# Designing an antibody Fv against a DUF3240 domain-containing protein

The chemical problem at this site is that charged and greasy groups sit side by side. The target, a DUF3240 domain-containing protein from Pseudomonadota, presents a helix with aspartates beside an isoleucine and a leucine, followed by a proline-rich loop that includes a glutamate and a phenylalanine. A binder has to cover nonpolar surface without leaving carboxylates stripped of water and short of partners.

Target sequence: MDRDLCKLTLVYPVATEDRIIDFLLDEEPPLPGFVSWRAEGHGGSFEGCSAREKVRGRIERGMLVMVLGRARLETLLADLRNKCAIPHLAYWIEPVERFGTYA

Starting heavy and light variable domains: VH: EVQLVQSGAEVKKPGESLRISCKGSGYIFSISPISWVRQMPGKGLEWMGRIHPSTSKQNYSPSFQGHVTLSADKSISTAYLQWSSLKASDTAIYYCARQEFFLGFAFASWGQGTLVTVSS VL: DIQMTQSPSSLSASVGDRVTITCRASQSIGDYLNWYQQKPGKAPKLLIYAADKLASGVPSRFSGRLSGTDFTLTISSLQPEDFATYYCQQTAKRPYTFGQGTKVEIK

Computed backbone of the complex, before any changes:
């Protein structure tokens, strides 16, 4: 079946990481695999960051990527909005030409 | 070479507490949910709940909510199933299983089981 | 909760027989259906995931199929090591429910 594959990237305050990962792992039906890492955010607004982050002028961010079909992506985005409610969560979507695994 | 090794058989009396363990190896423990499954003597398989070792969040089957507690210690790659007060009806074999995220959370690897006998 | 109704509860078969076990979900679960084999005194072993995909190391005589909410496990030519109890399980929605099991016995 022909699929419209997409890469979803999420960026979120590091303090919300456990809630986001728990949400993704709890999603029904299950999501495909994803990877995450820590990054340092620069620029933009410091609204919603801790007092420590505002004093230092540096924002810790979680990054997460997942490859999935567009239909599942749309339901995931709706569930993120309605069930996860993370303030300052940003995302973007990129097309994926091909996805595969070996083994 | 994924292995889940459970603690040994237990014989207990009603009202006693118990914690059994499941130690994982051969994979990154913190990123795979661990589920617990009960099998009463001569009966089928029942999902009890799971724990996300990275965050310690639990999901319980309604049948087991409030009766057991799931926990994990990432530093030693170990998940736990605990009762604060055992009942005779808790007599069963208890399995831990690693859910494989890439296989739609199928229970890809299983521990050998822990027999818990509760009798007065 | 999604109920998984498995049939038959037991069957007797000879080596070489074709064996079919069915499992029905009480509501749509897509292909989030797994099959396990359990031998006496042993832990279950994953055979099939995603309704029709063989787990690593599982012989090709095992196959799965789905149609709507009806799922089947087929053993095309039963071998002596296949005498066991088989369980279906859905992982679409918690609680992750199992069928009641099908015991495959030697005739």
């Amino acid at each position: 079946m022909d699929r419209d594959l997409c890469k979803l990237t999420l960026v979120y305050p590091v303090a919300t990481e456990d809630r986001i990962i728990d949400f993704l792992l709890d999603e029904e039906p299950p999501l495909p695999g994803f990877v995450s890492w820590r990054a340092e955010g620069h620029g933009g607004s410091f609204e919603g960051c801790s007092a420590r982050e505002k004093v230092r002028g540096r924002i810790e961010r979680g990054m997460l990527v997942m490859v999935l079909g567009r239909a599942r992506l749309e339901t995931l985005l709706a569930d993120l909005r309605n069930k996860c409610a993370i303030p300052h969560l940003a995302y973007w979507i990129e097309p994926v030409e091909r996805f595969g695994t070996y083994a | 070479e994924v292995q889940l090794v459970q603690s040994g058989a237990e014989v207990k009396k009603p009202g006693e507490s118990l914690r059994i363990s499941c130690k994982g190896s051969g994979y990154i423990f913190s990123i795979s949910p661990i589920s617990w499954v009960r099998q009463m003597p001569g009966k089928g398989l029942e999902w009890m709940g799971r724990i996300h070792p990275s965050t310690s969040k639990q999901n319980y089957s309604p049948s087991f909510q409030g009766h057991v507690t799931l926990s994990a210690d990432k530093s030693i790659s170990t998940a736990y199933l605990q009762w604060s007060s055992l009942k005779a009806s808790d007599t069963a074999i208890y399995y831990c299983a690693r859910q494989e995220f890439f296989l739609g959370f199928a229970f890809a690897s299983w521990g050998q089981g822990t027999l818990v006998t509760v009798s007065s | 909760d999604i109920q998984m109704t498995q049939s038959p509860s037991s069957l007797s078969a000879s080596v070489g027989d074709r064996v079919t076990i069915t499992c029905r979900a009480s509501q749509s679960i897509g292909d989030y259906l797994n099959w396990y084999q359990q031998k006496p005194g042993k832990a279950p072993k994953l055979l099939i995931y995603a309704a029709d995909k063989l787990a690593s190391g599982v012989p090709s005589r095992f196959s799965g199929r789905l149609s709507g909410t009806d799922f089947t496990l087929t053993i095309s030519s039963l071998q002596p090591e296949d005498f066991a109890t088989y369980y279906c399980q859905q992982t679409a929605k918690r609680p992750y429910t199992f069928g009641q099991g099908t015991k495959v016995e030697i005739k």

Every structure and binding effect described here comes from computation, not experiment. Numbering runs sequentially along each chain and follows no antibody scheme.

In the starting model, CDR-H2 faces the target helix, CDR-H3 lays phenylalanines across the helix end and the loop, and CDR-L1 and CDR-L3 meet the stretch from target D26 to P30.

## 1. Light T91→V

Light T91, in CDR-L3, only grazes target P30. With T91→V applied, binding to the target is presumably maintained, and the starting design stays in place.

Valine grazes the same proline. Trading a hydroxyl for a methyl probably matters little with so little target surface in reach.

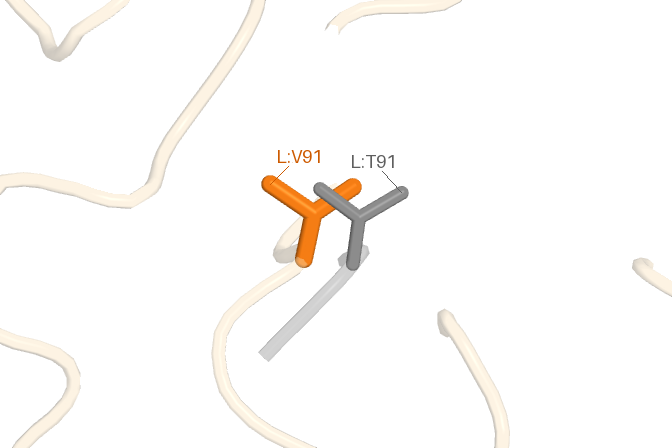
Light T91→V, with the old side chain gray and the new one orange; target residues, blue in these close-ups, are too distant to appear here. These views use one predicted model apiece and draw its polar contacts as dashes; the text counts only contacts that most of the models share.

## 2. Heavy T55→K

Heavy T55, in CDR-H2, rests against target D22 and hydrogen-bonds to it. Checked in silico, T55→K looks like a wash and is not carried forward.

The lysine forms a salt bridge with target D18 and lies along I21 and L25, while heavy N59 gains a hydrogen bond to target D26. These gains may just offset the lost threonine contacts and the cost of ordering a flexible side chain.

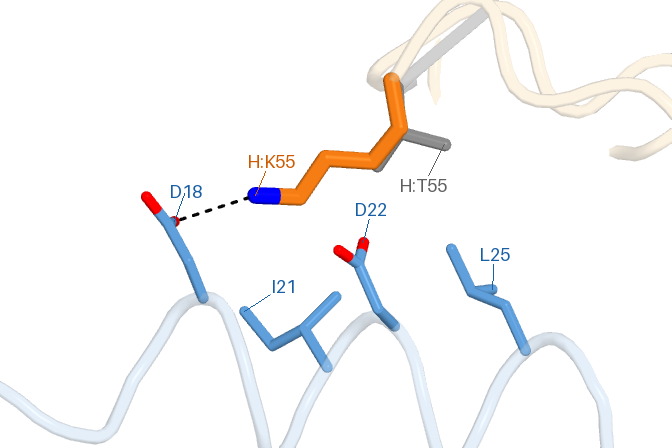
Heavy T55→K near target D18, I21, D22 and L25, with the old binder laid onto the new pose.

## 3. Light Y32→L/T91→I/R94→Q

Light Y32, in CDR-L1, covers target P29 and P30 and hydrogen-bonds to the backbone of P30, a residue that light T91 brushes. Light R94, in CDR-L3, hydrogen-bonds to the target D26 backbone and holds target E28 through packing, a salt bridge and a hydrogen bond from its own backbone. This variant is predicted to be a far weaker binder than the best design so far and is dropped.

The model cannot place it reliably. Losing the arginine's charge is a plausible cause, but the three changes cannot be separated here.

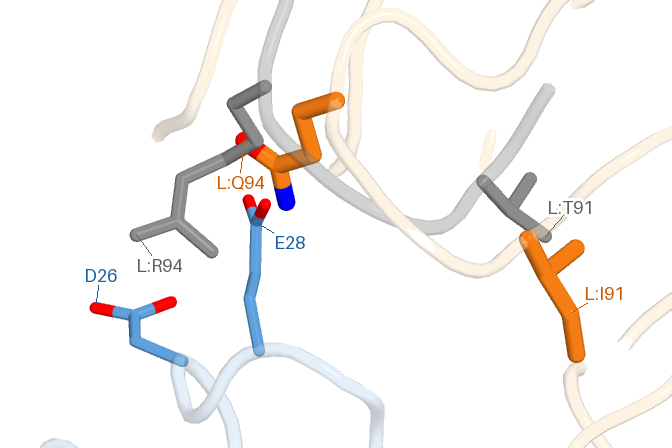
Light R94→Q/T91→I with target D26 and E28.

## 4. Heavy F105→K

Heavy F105, in CDR-H3, sits against target P30. The predicted binding outlook for F105→K is negative, so phenylalanine stays.

No dependable binding geometry emerges. Aromatic rings pair well with proline rings, and lysine probably gives up that fit while bringing a charge that is costly to bury. Even on an acidic target, extra positive charge need not help.

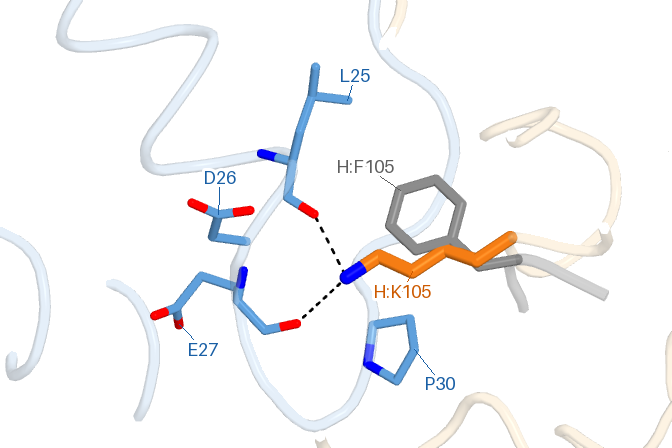
Heavy F105→K with target L25, D26, E27 and P30.

## 5. Heavy S54→L/heavy F101→V/light R94→L

Heavy S54, in CDR-H2, skims target I21. Heavy F101, in CDR-H3, covers target L25, G33 and F34, and light R94 grips target D26 and E28. With these changes applied, binding is presumably much reduced, and none is kept.

The modelled complex is too uncertain to read. Valine has less reach than phenylalanine, and leucine cannot form a salt bridge, so either could contribute.

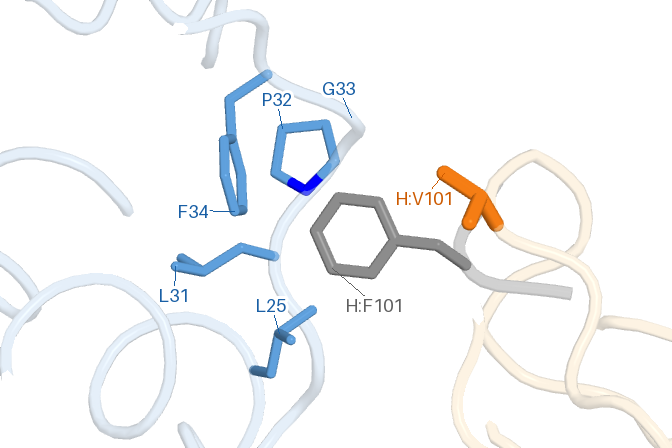
Heavy F101→V near target L25, G33 and F34, with the variant laid onto the earlier design's pose.

## 6. Heavy T55→N/light R94→G

Heavy T55 hydrogen-bonds to target D22, and light R94 pairs with target E28. In silico, this combination looks like a major downgrade and is discarded.

There is no trustworthy pose to inspect. Glycine removes the charged side chain and may loosen a backbone that itself bonds to the target, though the heavy-chain change could share the blame.

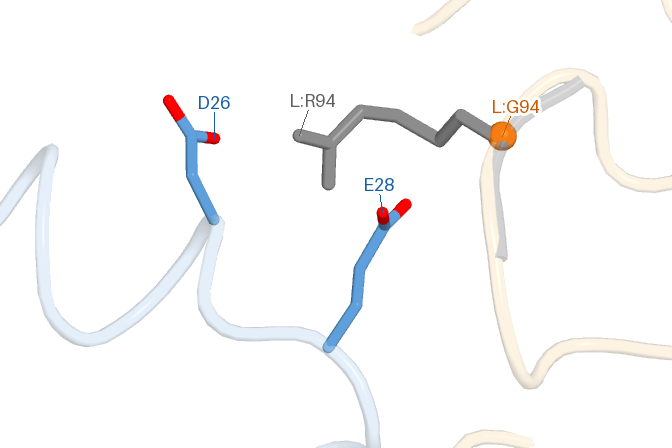
Light R94→G near target D26 and E28, with the variant laid onto the earlier design's pose.

## 7. Light R94→N

This trial changes only light R94, the partner of target D26 and E28. The R94→N variant is predicted to bind far more weakly than the best design so far, so arginine stays.

Its placement is uncertain, but asparagine is neutral and probably too short to span the same groups. This change is enough alone for a large predicted loss, which makes the missing arginine a likely contributor in trials 3, 5 and 6.

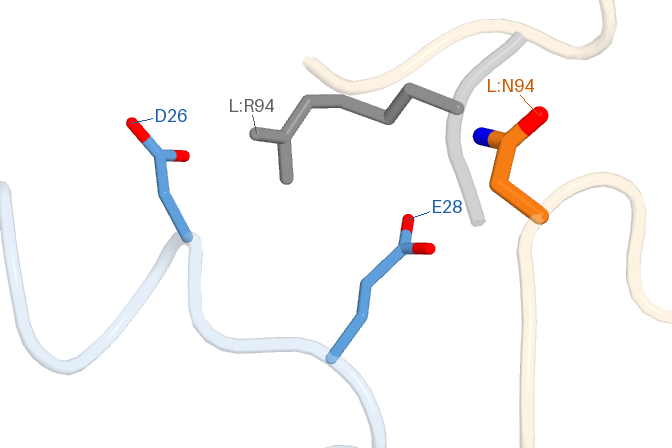
Light R94→N with target D26 and E28.

## 8. Heavy R50→P/heavy G104→S/light R94→K

Heavy R50, in CDR-H2, forms a salt bridge with target D26 and hydrogen-bonds to the target L25 backbone. Heavy G104, in CDR-H3, grazes target P30, and light R94 engages target D26 and E28. The computed outlook is strongly negative, and the set is dropped.

The model settles on no clear arrangement. Proline removes a charged partner and may distort the strand, while lysine keeps the charge but lacks arginine's broad array of hydrogen-bond donors. Whether lysine alone would be tolerated remains open.

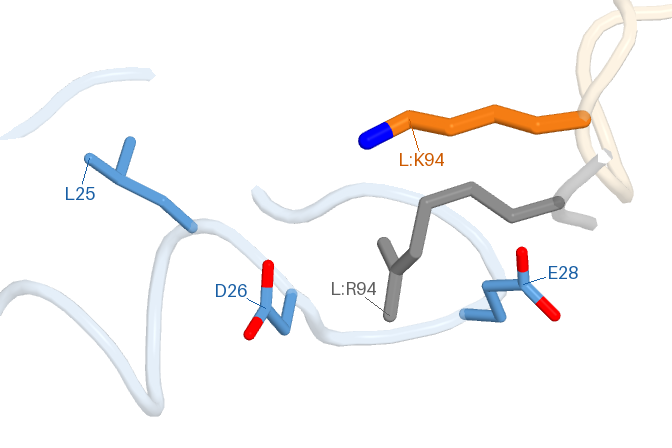
Light R94→K with target L25, D26 and E28.

## 9. Heavy S54→I

Heavy S54 makes only glancing contact with target I21. With S54→I applied, binding is expected to stay about the same, and serine is retained.

Isoleucine finds no consistent partner on the target. Its added nonpolar surface presumably earns nothing because it stays outside the interface.

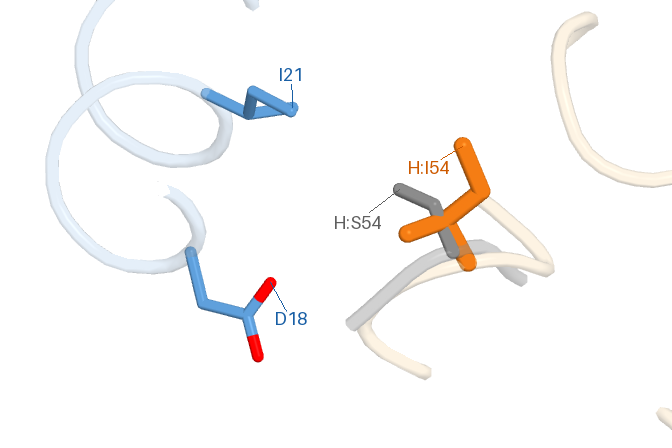
Heavy S54→I with target D18 and I21.

## 10. Heavy K57→F/light Y32→D

Heavy K57, in CDR-H2, lies against target D22 and forms a salt bridge with D26. Light Y32 covers target P29 and P30. Checked computationally, the pair looks like a large downgrade and is not kept.

No reliable complex is predicted. Removing a positive charge and adding a negative one could both be unfavorable against this acidic surface, but their shares are unknown.

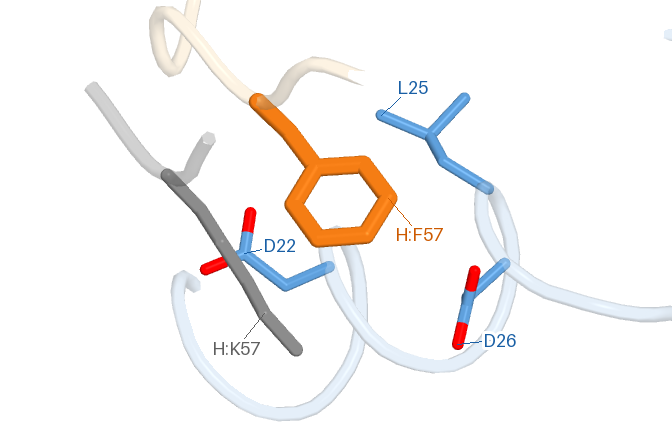
Heavy K57→F with target D22, L25 and D26.

## 11. Light Y32→N

Light Y32 lays its ring on target P29 and P30 and hydrogen-bonds to the latter's backbone. The Y32→N variant is predicted to bind about as well as the best design so far, which remains the starting design.

Asparagine only brushes the prolines, and the contacts do not explain why that costs so little. The tyrosine appears dispensable, although leucine or aspartate here could still have done harm in the earlier combinations.

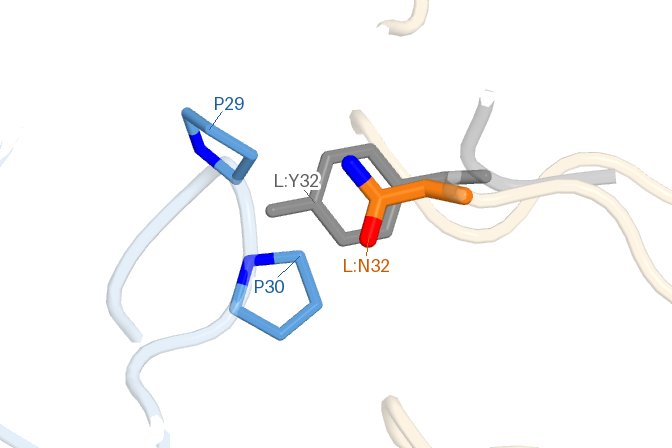
Light Y32→N with target P29 and P30.

## 12. Heavy P33→L

Heavy P33, in CDR-H1, has no consistent contact with the target. The predicted outlook for P33→L is positive, and this becomes the best design so far.

The leucine reaches target L25, which heavy H52 and F101 also touch in the starting model. It probably helps by burying more of that hydrophobic side chain. Unlike the isoleucine in trial 9, it has something to pack against.

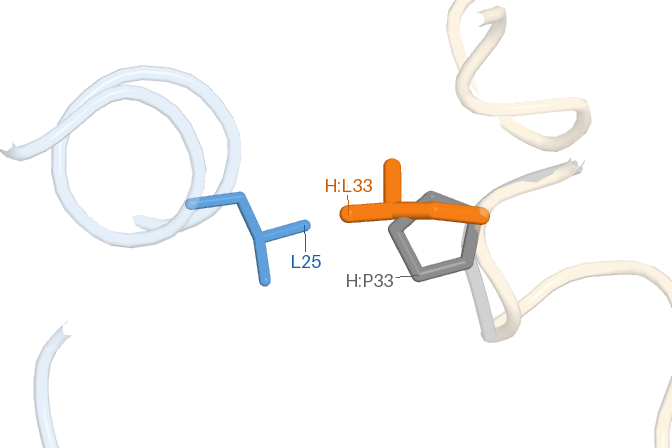
Heavy P33→L with target L25.

## 13. Heavy K57→Y/light R94→N

In the design carrying heavy L33, heavy K57 still pairs with target D26, and light R94 contacts target D26 and E28. With both changes applied, binding is presumably far weaker, and neither is kept.

The pose is unresolved. Both salt bridges are necessarily gone, and trial 7 suggests that the light-chain change could account for the loss, so this says little about tyrosine at heavy 57.

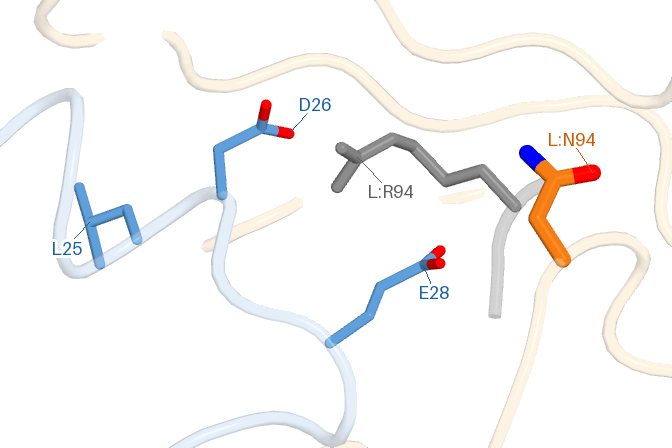
Light R94→N with target L25, D26 and E28.

## 14. Heavy H52→Y/light A92→Y

Heavy H52, in CDR-H2, hydrogen-bonds to target D22 and leans on L25. Light A92, in CDR-L3, just reaches target E28, P29 and P30. In silico, the pair looks like an upgrade, and both changes join heavy L33 in the best design so far.

Heavy Y52 gives up the hydrogen bond but covers target I21 as well as L25, and light Y92 rests on target P29. Heavy F101 loses its contact with target F34. Wider nonpolar coverage plausibly outweighs the losses, though neither tyrosine can be credited alone.

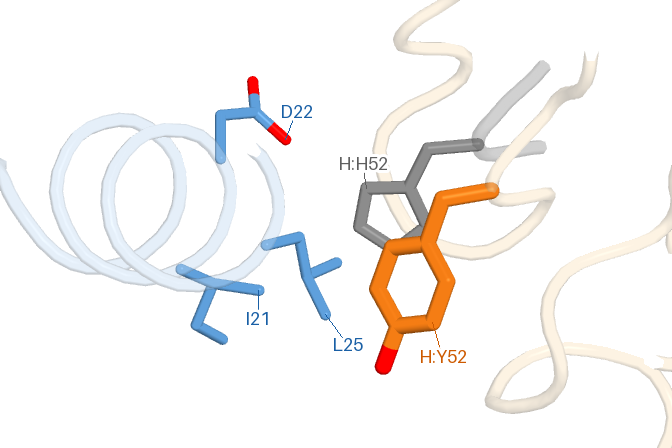
Heavy H52→Y with target I21, D22 and L25.

## 15. Heavy L33→Y/Y52→N

Heavy L33 now touches target L25 only lightly, while heavy Y52 covers target I21 and L25. The L33→Y/Y52→N variant is predicted to be a much weaker binder than the best design so far and is dropped.

Heavy Y33 presses on target L25 and hydrogen-bonds to its backbone, but heavy N52 hardly reaches that leucine. Heavy T55 also loses its hold on target D18 and D22. The smaller residue may uncover the hydrophobic patch, or the larger one may push the helix away from CDR-H2.

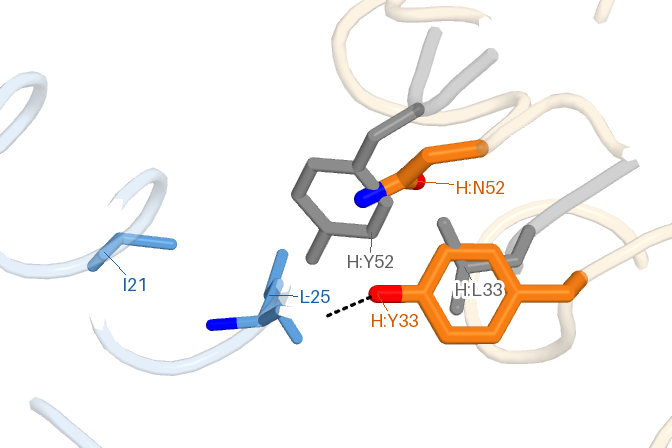
Heavy Y52→N/L33→Y with target I21 and L25.

## 16. Heavy K57→H/F101→L/F102→W

Heavy K57 touches target D22 and forms a salt bridge with D26. In CDR-H3, F101 sits on target L25 and F102 on target G33. The computed binding outlook is positive, and all three changes are carried forward.

Heavy H57 lies against target D22 and D26, with a hydrogen bond replacing the salt bridge. Heavy L101 keeps the contact with target L25, and heavy W102 spreads over target G33 and F34. The larger ring and the compact polar partner are both plausible contributors, but no variant isolates either.

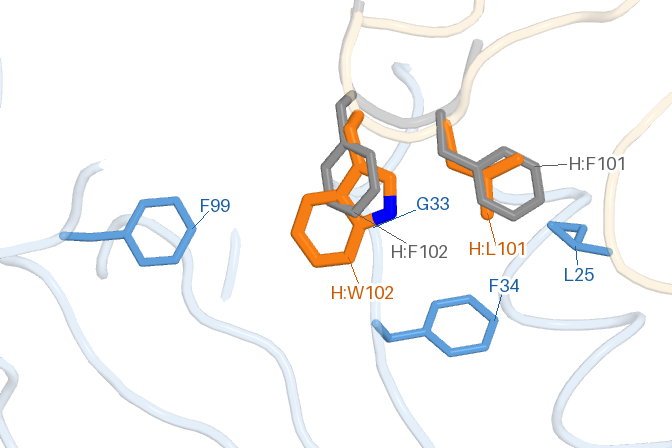
Heavy F101→L/F102→W with target L25, G33, F34 and F99.

## The resulting design

The best design overall comes from trial 16 and carries heavy P33→L/H52→Y/K57→H/F101→L/F102→W plus light A92→Y. It is predicted to bind far better than the start, with a confidently modelled interface.

Final sequences: VH: EVQLVQSGAEVKKPGESLRISCKGSGYIFSISLISWVRQMPGKGLEWMGRIYPSTSHQNYSPSFQGHVTLSADKSISTAYLQWSSLKASDTAIYYCARQELWLGFAFASWGQGTLVTVSS VL: DIQMTQSPSSLSASVGDRVTITCRASQSIGDYLNWYQQKPGKAPKLLIYAADKLASGVPSRFSGRLSGTDFTLTISSLQPEDFATYYCQQTYKRPYTFGQGTKVEIK

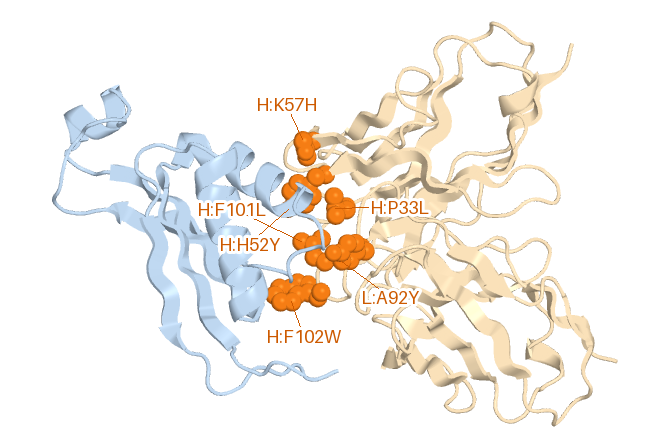
The whole final complex, with the target pale blue, the binder pale orange and side chains that differ from the start as orange spheres.

## What this target wants from a binder

The predictions favor well-placed polar partners for the target's acids. The clearest case is arginine at light 94, spanning target D26 and E28: every variant lacking it is predicted to bind far worse. Target D26 also takes a salt bridge from heavy R50 and hydrogen bonds from heavy H57 and N59, while heavy T55 serves target D22.

Around that network, they favor nonpolar cover. That means leucines at heavy 33 and 101 against target L25, tyrosine at heavy 52 over target I21 and L25, and tryptophan at heavy 102 over target G33 and F34. Rings at light 92 and heavy 105 suit target P29 and P30, respectively. Among the retained changes, only heavy L33 shows its predicted benefit in isolation.

Heavy 54 and 55 and light 32 and 91 each tolerate the single change tried, without gain. The predictions argue against replacing light R94 or putting lysine at heavy 105. More tentatively, since the evidence comes from combined changes, they disfavor adding acid near this site, removing the partners of target D26, or pairing a bulky heavy 33 with a small polar heavy 52.